Biochemist: The target is HNS binding protein: MAITKRFKVTFEVTTVIDSEAEKNLSESVLRIAHMVSKGEKVDSFKLGFLEAALNGGPDEAATYCIRHGLRSLVKEAYNDLSFNEKKLMRFSPATVRVTK

The starting nanobody, numbered sequentially along its chain, is: QVQLQESGGGLVQAGGSLRLSCAASGRTISDRDVGWYRQAPGKEREFVATINPFDVTYYADSVKGRFTISRDNAKNTVYLQMNSLKPEDTAVYYCAAARPGFGLAGGNEALYAYWGQGTQVTVSS

Computed backbone of the complex, before any changes:
Amino acid sequence: MAITKRFKVTFEVTTVIDSEAEKNLSESVLRIAHMVSKGEKVDSFKLGFLEAALNGGPDEAATYCIRHGLRSLVKEAYNDLSFNEKKLMRFSPATVRVTK
Amino acid sequence: QVQLQESGGGLVQAGGSLRLSCAASGRTISDRDVGWYRQAPGKEREFVATINPFDVTYYADSVKGRFTISRDNAKNTVYLQMNSLKPEDTAVYYCAAARPGFGLAGGNEALYAYWGQGTQVTVSS
């Protein structure tokens, strides 16, 4: 008889955005805004990024990118498991929330 | 893991052009910063160019106007078009990728987690 358990994992991550990253972020917002203004198609990730910037400025745009990155790190950790390890465990998509 | 494979290096006369390719496998690179670094014999590795997930690019001053970085997400490949090559451009060129979603690495070498083995570019005078 197999034993099956579910676990919820919670931890906090602190990140710092340096001045180069802030400049990169600002240029990225302008590029996506320009593409949209020209009627060019942008994928849902880029559109969400632009929406975050428009609603909450560079802070919300940076938050959008970091949340995506954190979810992707968990997904990559799962994808790095061997075939046999994947038979024994599954990950849900990560939930990432801003705390303060 | 991401595996990066550079190609397109070789010998070229000063004033010539080369196009380097960085093909990625194992993971997509569309949501990563990808950059090119180079190292000449006896020198420290130096930044050349980077492209972020939003196609914003940065270049070292020494290559600005001569080199162009681009990305083809359908081929999971990044390119470095090198024009007006000079003997000073002689080096091993490395492709590097950051982890996904932190597309703010820019020229900061420390934020590039994955590296290719390099391709030699030699510019003769």

Structural biologist: Every structure and outcome here is a computed prediction, not a laboratory measurement.

Biochemist: The first candidate is p.Asn52Gln in CDR2. The binder's Asn52 hydrogen-bonds to target Asn24 and Ser28. What is the predicted consequence for engagement?

Structural biologist: Probably weaker engagement, so the starting design stays. The complex cannot be modelled with confidence, which leaves no contacts to explain the result. Glutamine's extra methylene may push the amide out of position.

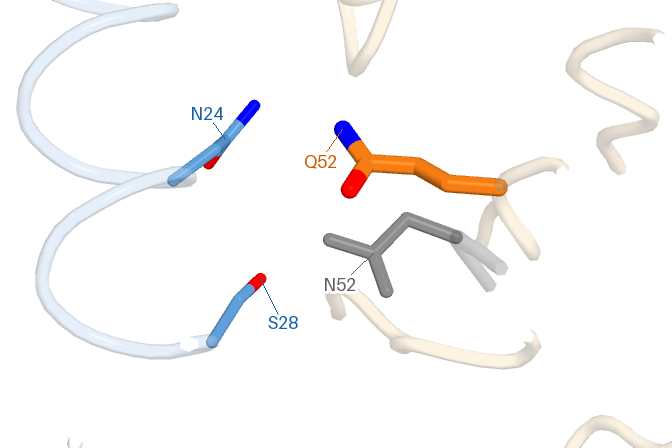
The p.Asn52Gln site, with the old side chain in gray, the new one in orange, and target Asn24 and Ser28 in blue. Each close-up shows one of several predicted models, with close polar atoms joined by dashes; some don't hold up in repeat predictions, and the text doesn't count them.

Biochemist: In CDR3, Arg99 rests against target Leu73. Would you keep p.Arg99Tyr or drop it?

Structural biologist: Predicted binding hardly shifts, so arginine stays. Tyrosine also lies against Leu73, while binder Leu104 loses contact with target Asn24. Either side chain can probably supply the nonpolar surface that Leu73 meets.

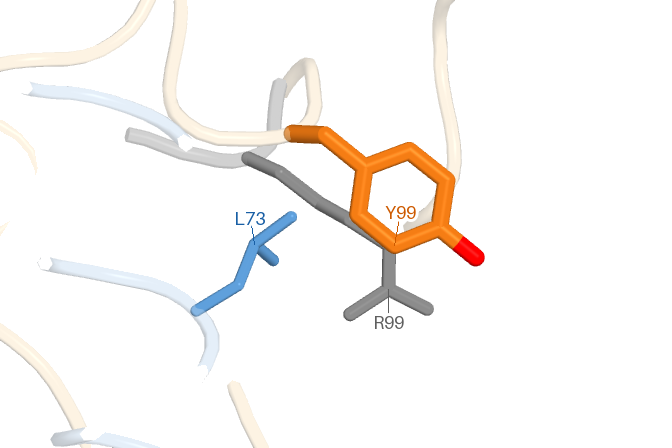
The p.Arg99Tyr mutation beside target Leu73.

Biochemist: Leu104 in CDR3 touches target Ala21, Asn24 and Leu25. Is binding lower or higher after p.Leu104Phe?

Structural biologist: Much higher in the prediction, making this the best design so far. Phenylalanine keeps those partners, reaches target Phe49 and Cys65, and adds a backbone hydrogen bond to Asn24. Elsewhere, binder Pro100 meets target Gly69, and binder Asp55 loses its salt bridge to target Arg31. The larger, flat ring likely fills a hydrophobic pocket between helices that leucine only partly occupies.

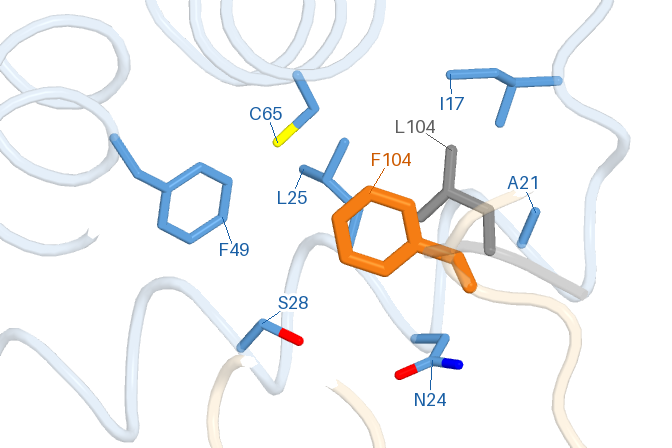
The p.Leu104Phe mutation among target Ala21, Asn24, Leu25, Phe49 and Cys65.

Biochemist: Gly101, in the same loop, only grazes target Gly69. In which direction, if any, does p.Gly101Val move binding?

Structural biologist: Upward: modelled binding improves, and the mutation is carried forward. Valine settles against target Gly69 and Leu70, though binder Pro100 gives up contact with target Gly69, Leu73 and Glu76. A glycine in the target helix leaves room that a compact hydrophobic group can plausibly fill, and valine may also stiffen the loop.

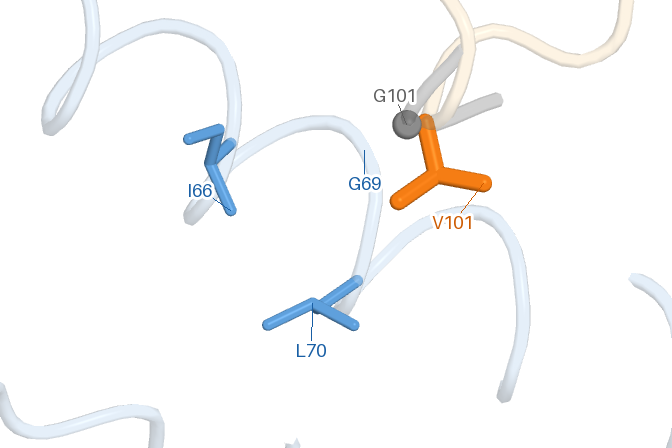
The p.Gly101Val mutation near target Ile66, Gly69 and Leu70.

Biochemist: Its neighbour Pro100 now leans on target Ser72. How would p.Pro100His change engagement?

Structural biologist: It is expected to weaken engagement, so proline stays. Histidine holds the Ser72 contact and adds a hydrogen bond there, and binder Asp55 regains its salt bridge to target Arg31. However, binder Asp31 loses its hydrogen bond and packing with target His68, and binder Phe54 leaves target Cys65. Accommodating the bulkier ring seems to cost more than the new bonds return.

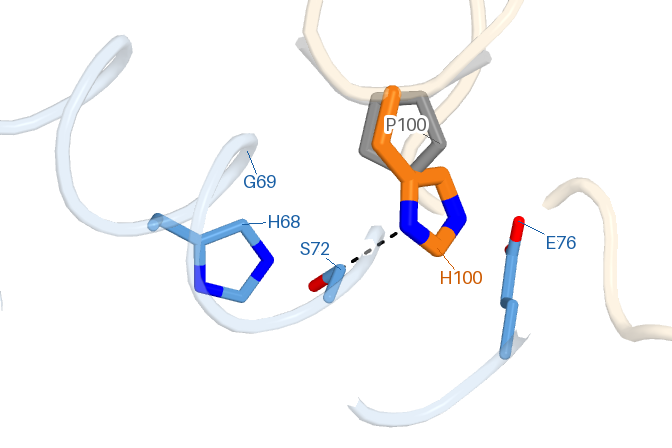
The p.Pro100His mutation with target His68, Gly69, Ser72 and Glu76.

Biochemist: Phe54 in CDR2 nestles among target Ser28, Ile32, Phe45, Lys46, Phe49 and Cys65. Is the p.Phe54Thr candidate a stronger binder?

Structural biologist: No, it is predicted to be far weaker and is set aside. Threonine hydrogen-bonds to Ser28 and still touches Ile32 and Phe49, but no longer reaches Phe45, Lys46 or Cys65. Binder Asp55 gains a salt bridge to target Lys46, while binder Asn52 loses its bond to target Asn24 and binder Val56 leaves target Glu27. A small polar group probably leaves this pocket underfilled.

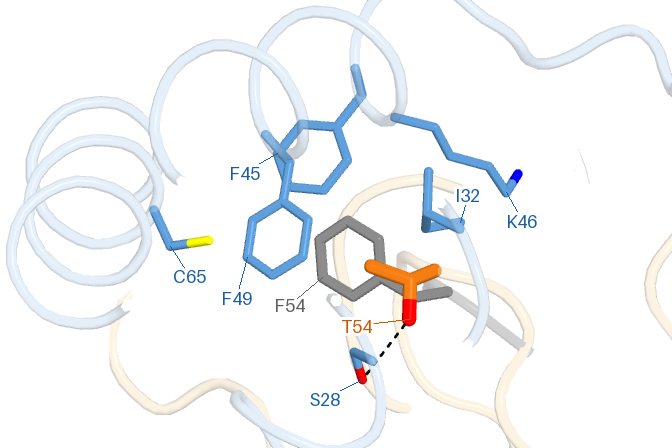
The p.Phe54Thr mutation among target Ser28, Ile32, Phe45, Lys46, Phe49 and Cys65.

Biochemist: Arg32 in CDR1 forms a salt bridge with target Glu76. What do you predict for p.Arg32Lys?

Structural biologist: Probably no change in engagement, and arginine is retained. Lysine preserves the charge but only brushes Glu76, which suggests that this particular salt bridge contributes little.

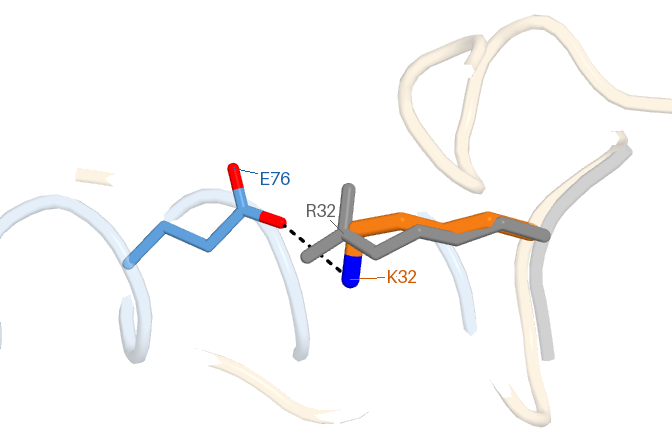
The p.Arg32Lys mutation beside target Glu76.

Biochemist: Back in CDR3, Phe104 contacts target Ala21, Asn24, Leu25, Phe49 and Cys65. Would you keep or drop p.Phe104Tyr?

Structural biologist: Drop it; computed binding suffers badly. Tyrosine retains only Ala21, the backbone hydrogen bond to Asn24 disappears, and binder Asp31 stops packing against target His68. The pocket probably has no room or suitable partner for the added hydroxyl, which is costly to strip of water.

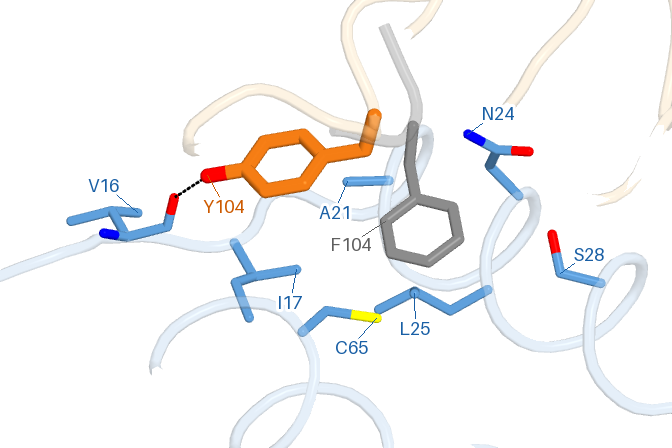
The p.Phe104Tyr mutation with target Ala21, Asn24, Leu25 and Cys65.

Biochemist: Starting from the same phenylalanine in that pocket, is binding lower or higher after p.Phe104Ile?

Structural biologist: Far lower, by prediction, so Phe104 stays. Isoleucine reaches only target Ala21 and Leu25. Hydrogen bonds to target Asn24 vanish both here and at binder Asn52, and binder Asp31 parts from target His68. Taken with leucine and tyrosine, this suggests that the pocket needs both an aromatic ring's reach and a nonpolar tip.

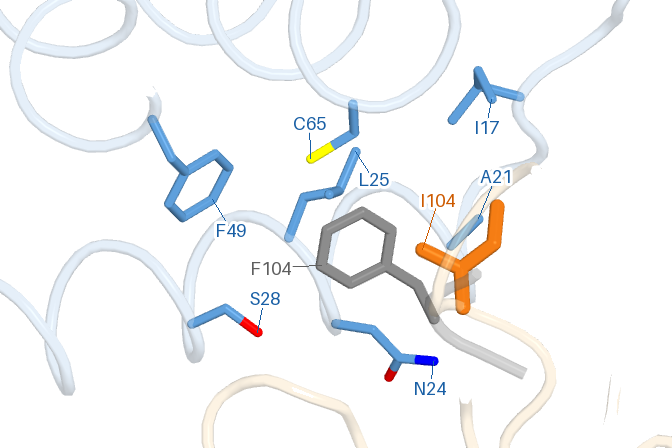
The p.Phe104Ile mutation among target Ala21, Asn24, Leu25, Phe49 and Cys65.

Biochemist: Returning to binder Pro100, against target Ser72, which way does binding go with p.Pro100Glu?

Structural biologist: Sharply downward in the prediction, so it is discarded. Glutamate finds no stable partner, binder Asp31 again loses target His68, and binder Val101 comes away from target Leu70. The longer side chain may fit poorly, and its charge may be repelled by nearby target Glu76.

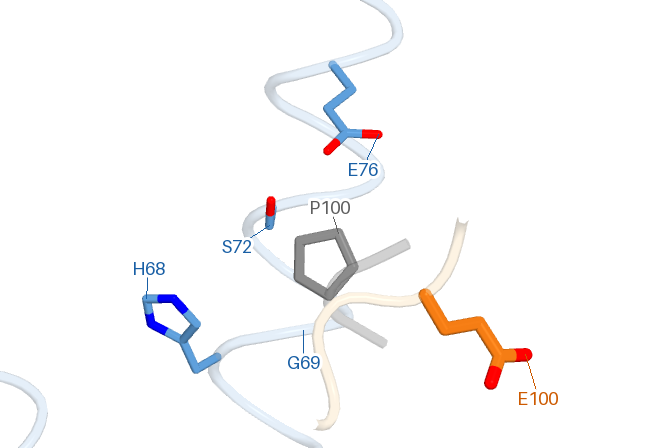
The p.Pro100Glu mutation with target His68, Gly69, Ser72 and Glu76.

Biochemist: And how would p.Pro100Ala, at that same contact with target Ser72, change engagement?

Structural biologist: It leaves predicted engagement about unchanged, and proline remains. Alanine lightly touches target His68, Gly69 and Ser72, while binder Arg27 picks up target Lys75. Given histidine and glutamate, being small and uncharged appears to matter more here than having proline's ring.

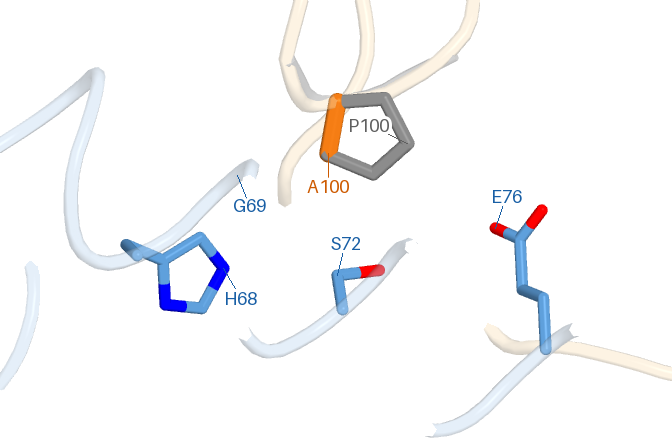
The p.Pro100Ala mutation near target His68, Gly69, Ser72 and Glu76.

Biochemist: Val101 in CDR3 lies against target Gly69 and Leu70. Does p.Val101Lys make a stronger binder?

Structural biologist: No, a much weaker one is expected, so valine stays. Lysine merely skims Gly69. Binder Arg99 and Pro100 gain contact with target Leu73 and Glu76, respectively, but binder Asp31 loses target His68, and binder Phe104 loses its backbone bond to target Asn24. A long, charged chain probably cannot settle on this nonpolar patch and disturbs the loop.

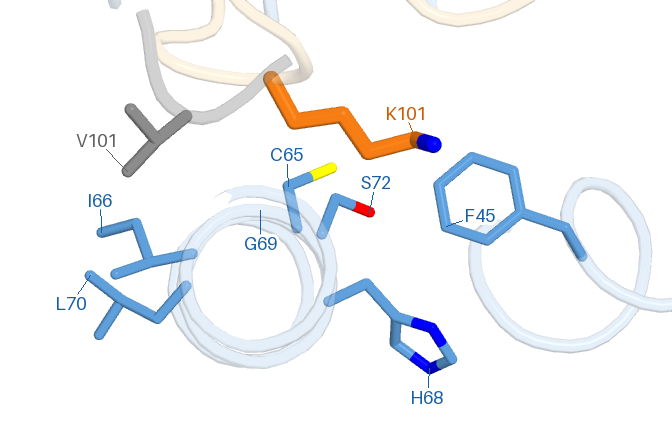
The p.Val101Lys mutation with target Ile66, His68, Gly69 and Leu70.

Biochemist: In the best design so far, Asp55 of CDR2 makes only glancing contact with target Arg31 and Lys46. What follows from p.Asp55Leu?

Structural biologist: Probably stronger engagement, according to the prediction, and the mutation is carried forward. Leucine packs against target Met35. Aspartate has no salt bridge to give up at this stage, so trading its charge for a hydrophobic contact likely pays off, even with basic residues nearby.

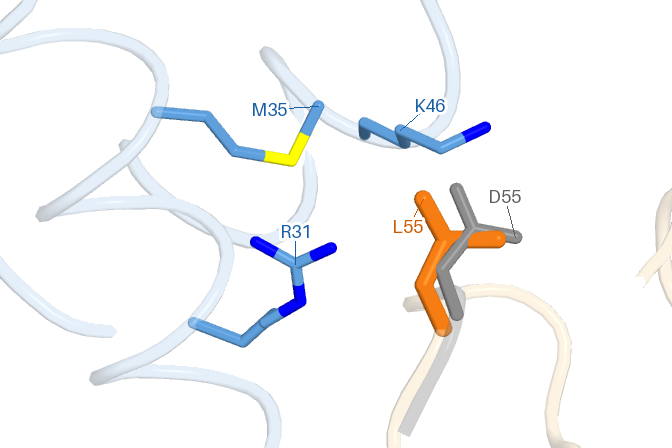
The p.Asp55Leu mutation near target Arg31, Met35 and Lys46.

Biochemist: Tyr58 in CDR2 touches target Asn24 and Glu27, hydrogen-bonding to the latter. Keep p.Tyr58Arg or drop it?

Structural biologist: Either way; modelled binding holds level, so tyrosine stays. Arginine makes a salt bridge with Glu27 and a hydrogen bond to Asn24, but binder Asn52 loses its own bond to Asn24. The gains and losses may simply cancel.

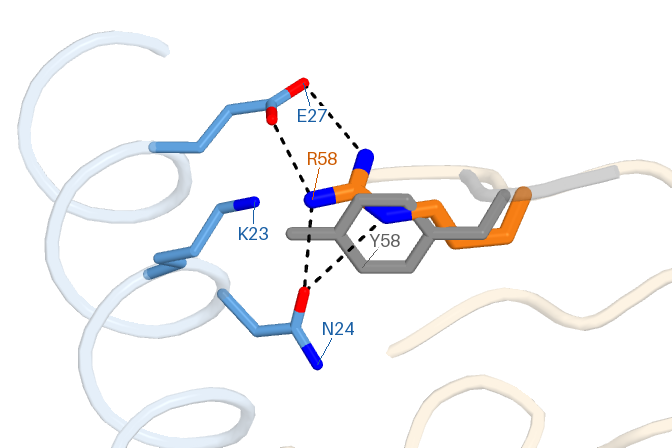
The p.Tyr58Arg mutation beside target Lys23, Asn24 and Glu27.

Biochemist: Asp33 in CDR1 scarcely reaches target Asn24. Is binding lower or higher after p.Asp33Thr?

Structural biologist: Neither; it is predicted to be essentially the same, and aspartate is kept. Threonine makes no lasting contact, although binder Val101 gains target Leu73. The position seems too marginal to the interface for this swap to matter.

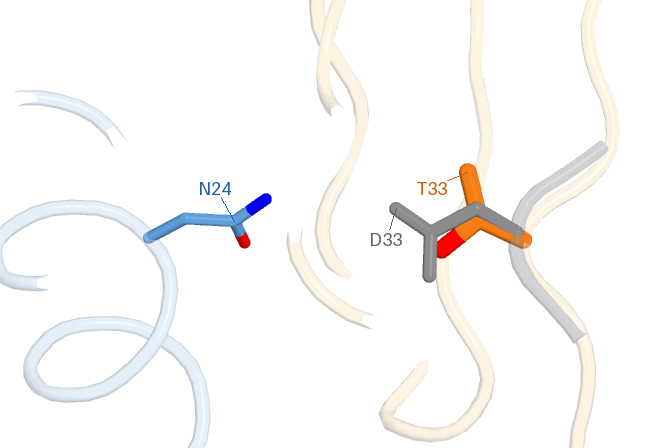
The p.Asp33Thr mutation near target Asn24.

Biochemist: Binder Phe54 still sits among target Ser28, Ile32, Phe45, Lys46, Phe49 and Cys65. What is the direction of any change with p.Phe54Trp?

Structural biologist: No clear change in computed binding, so phenylalanine remains. Tryptophan touches the same residues. This pocket apparently accepts a larger aromatic group without rewarding the extra bulk.

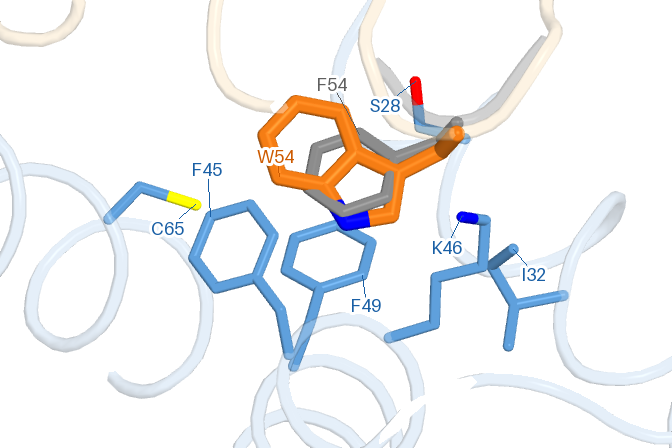
The p.Phe54Trp mutation among target Ser28, Ile32, Phe45, Lys46, Phe49 and Cys65.

Biochemist: With those same Phe54 contacts, and Leu55 now next door in the binder, how would p.Phe54Thr change engagement?

Structural biologist: It greatly weakens predicted engagement and is again rejected. Threonine hydrogen-bonds to target Ser28, but its packing shrinks to that residue, Ile32 and Phe49. Binder Pro53 gains a backbone hydrogen bond to target Lys46, and binder Tyr58 bonds to target Asn24 as binder Asn52 lets go. Binder Leu55 and Val56 lose target Met35 and Glu27, respectively. Added polar bonds seem unable to replace a buried ring.

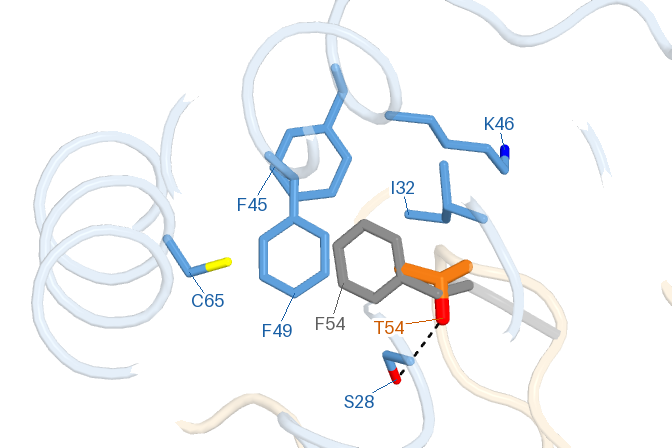
The p.Phe54Thr mutation with target Ser28, Ile32, Phe45, Lys46, Phe49 and Cys65.

Biochemist: Which design ranks best overall?

Structural biologist: The one combining p.Leu104Phe, p.Gly101Val and p.Asp55Leu. Its interface is modelled with confidence, and it is predicted to bind far better than the start.

Its sequence is: QVQLQESGGGLVQAGGSLRLSCAASGRTISDRDVGWYRQAPGKEREFVATINPFLVTYYADSVKGRFTISRDNAKNTVYLQMNSLKPEDTAVYYCAAARPVFGFAGGNEALYAYWGQGTQVTVSS

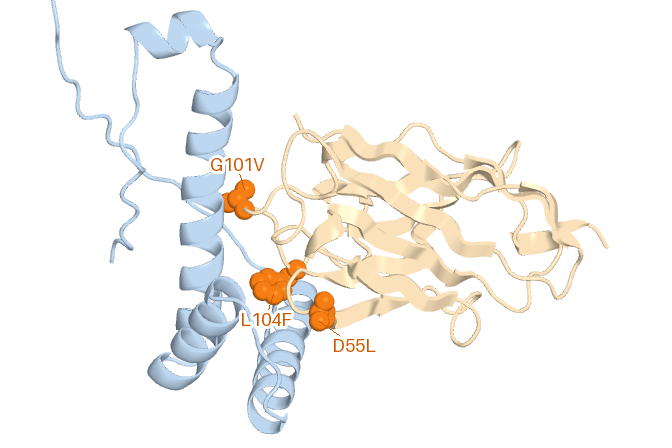
The whole final complex, with the target in pale blue, the binder in pale orange, and side chains that differ from the start as orange spheres.

Biochemist: So what does this target want from a binder?

Structural biologist: The predictions favor aromatic anchors at binder positions 54 and 104, both reaching target Phe49 and Cys65. Position 54 takes phenylalanine or tryptophan, whereas 104 strongly prefers phenylalanine to leucine, isoleucine or tyrosine. Around them, hydrophobic side chains help: binder Val101 against target Gly69 and Leu70, and binder Leu55 against target Met35. Binder position 100 is best kept small, as proline or alanine.

Among polar contacts, the predictions favor binder Asn52 for target Asn24 and Ser28. The bond from binder Asp31 to target His68 disappears in several poorer candidates, though no mutation tests it directly. Binder positions 32, 33, 58 and 99 tolerate the substitutions tried, without gain. The changes to avoid in the binder are a small polar residue at 54, a hydroxyl or aliphatic replacement at 104, bulky or charged side chains at 100, lysine at 101, and a longer amide at 52.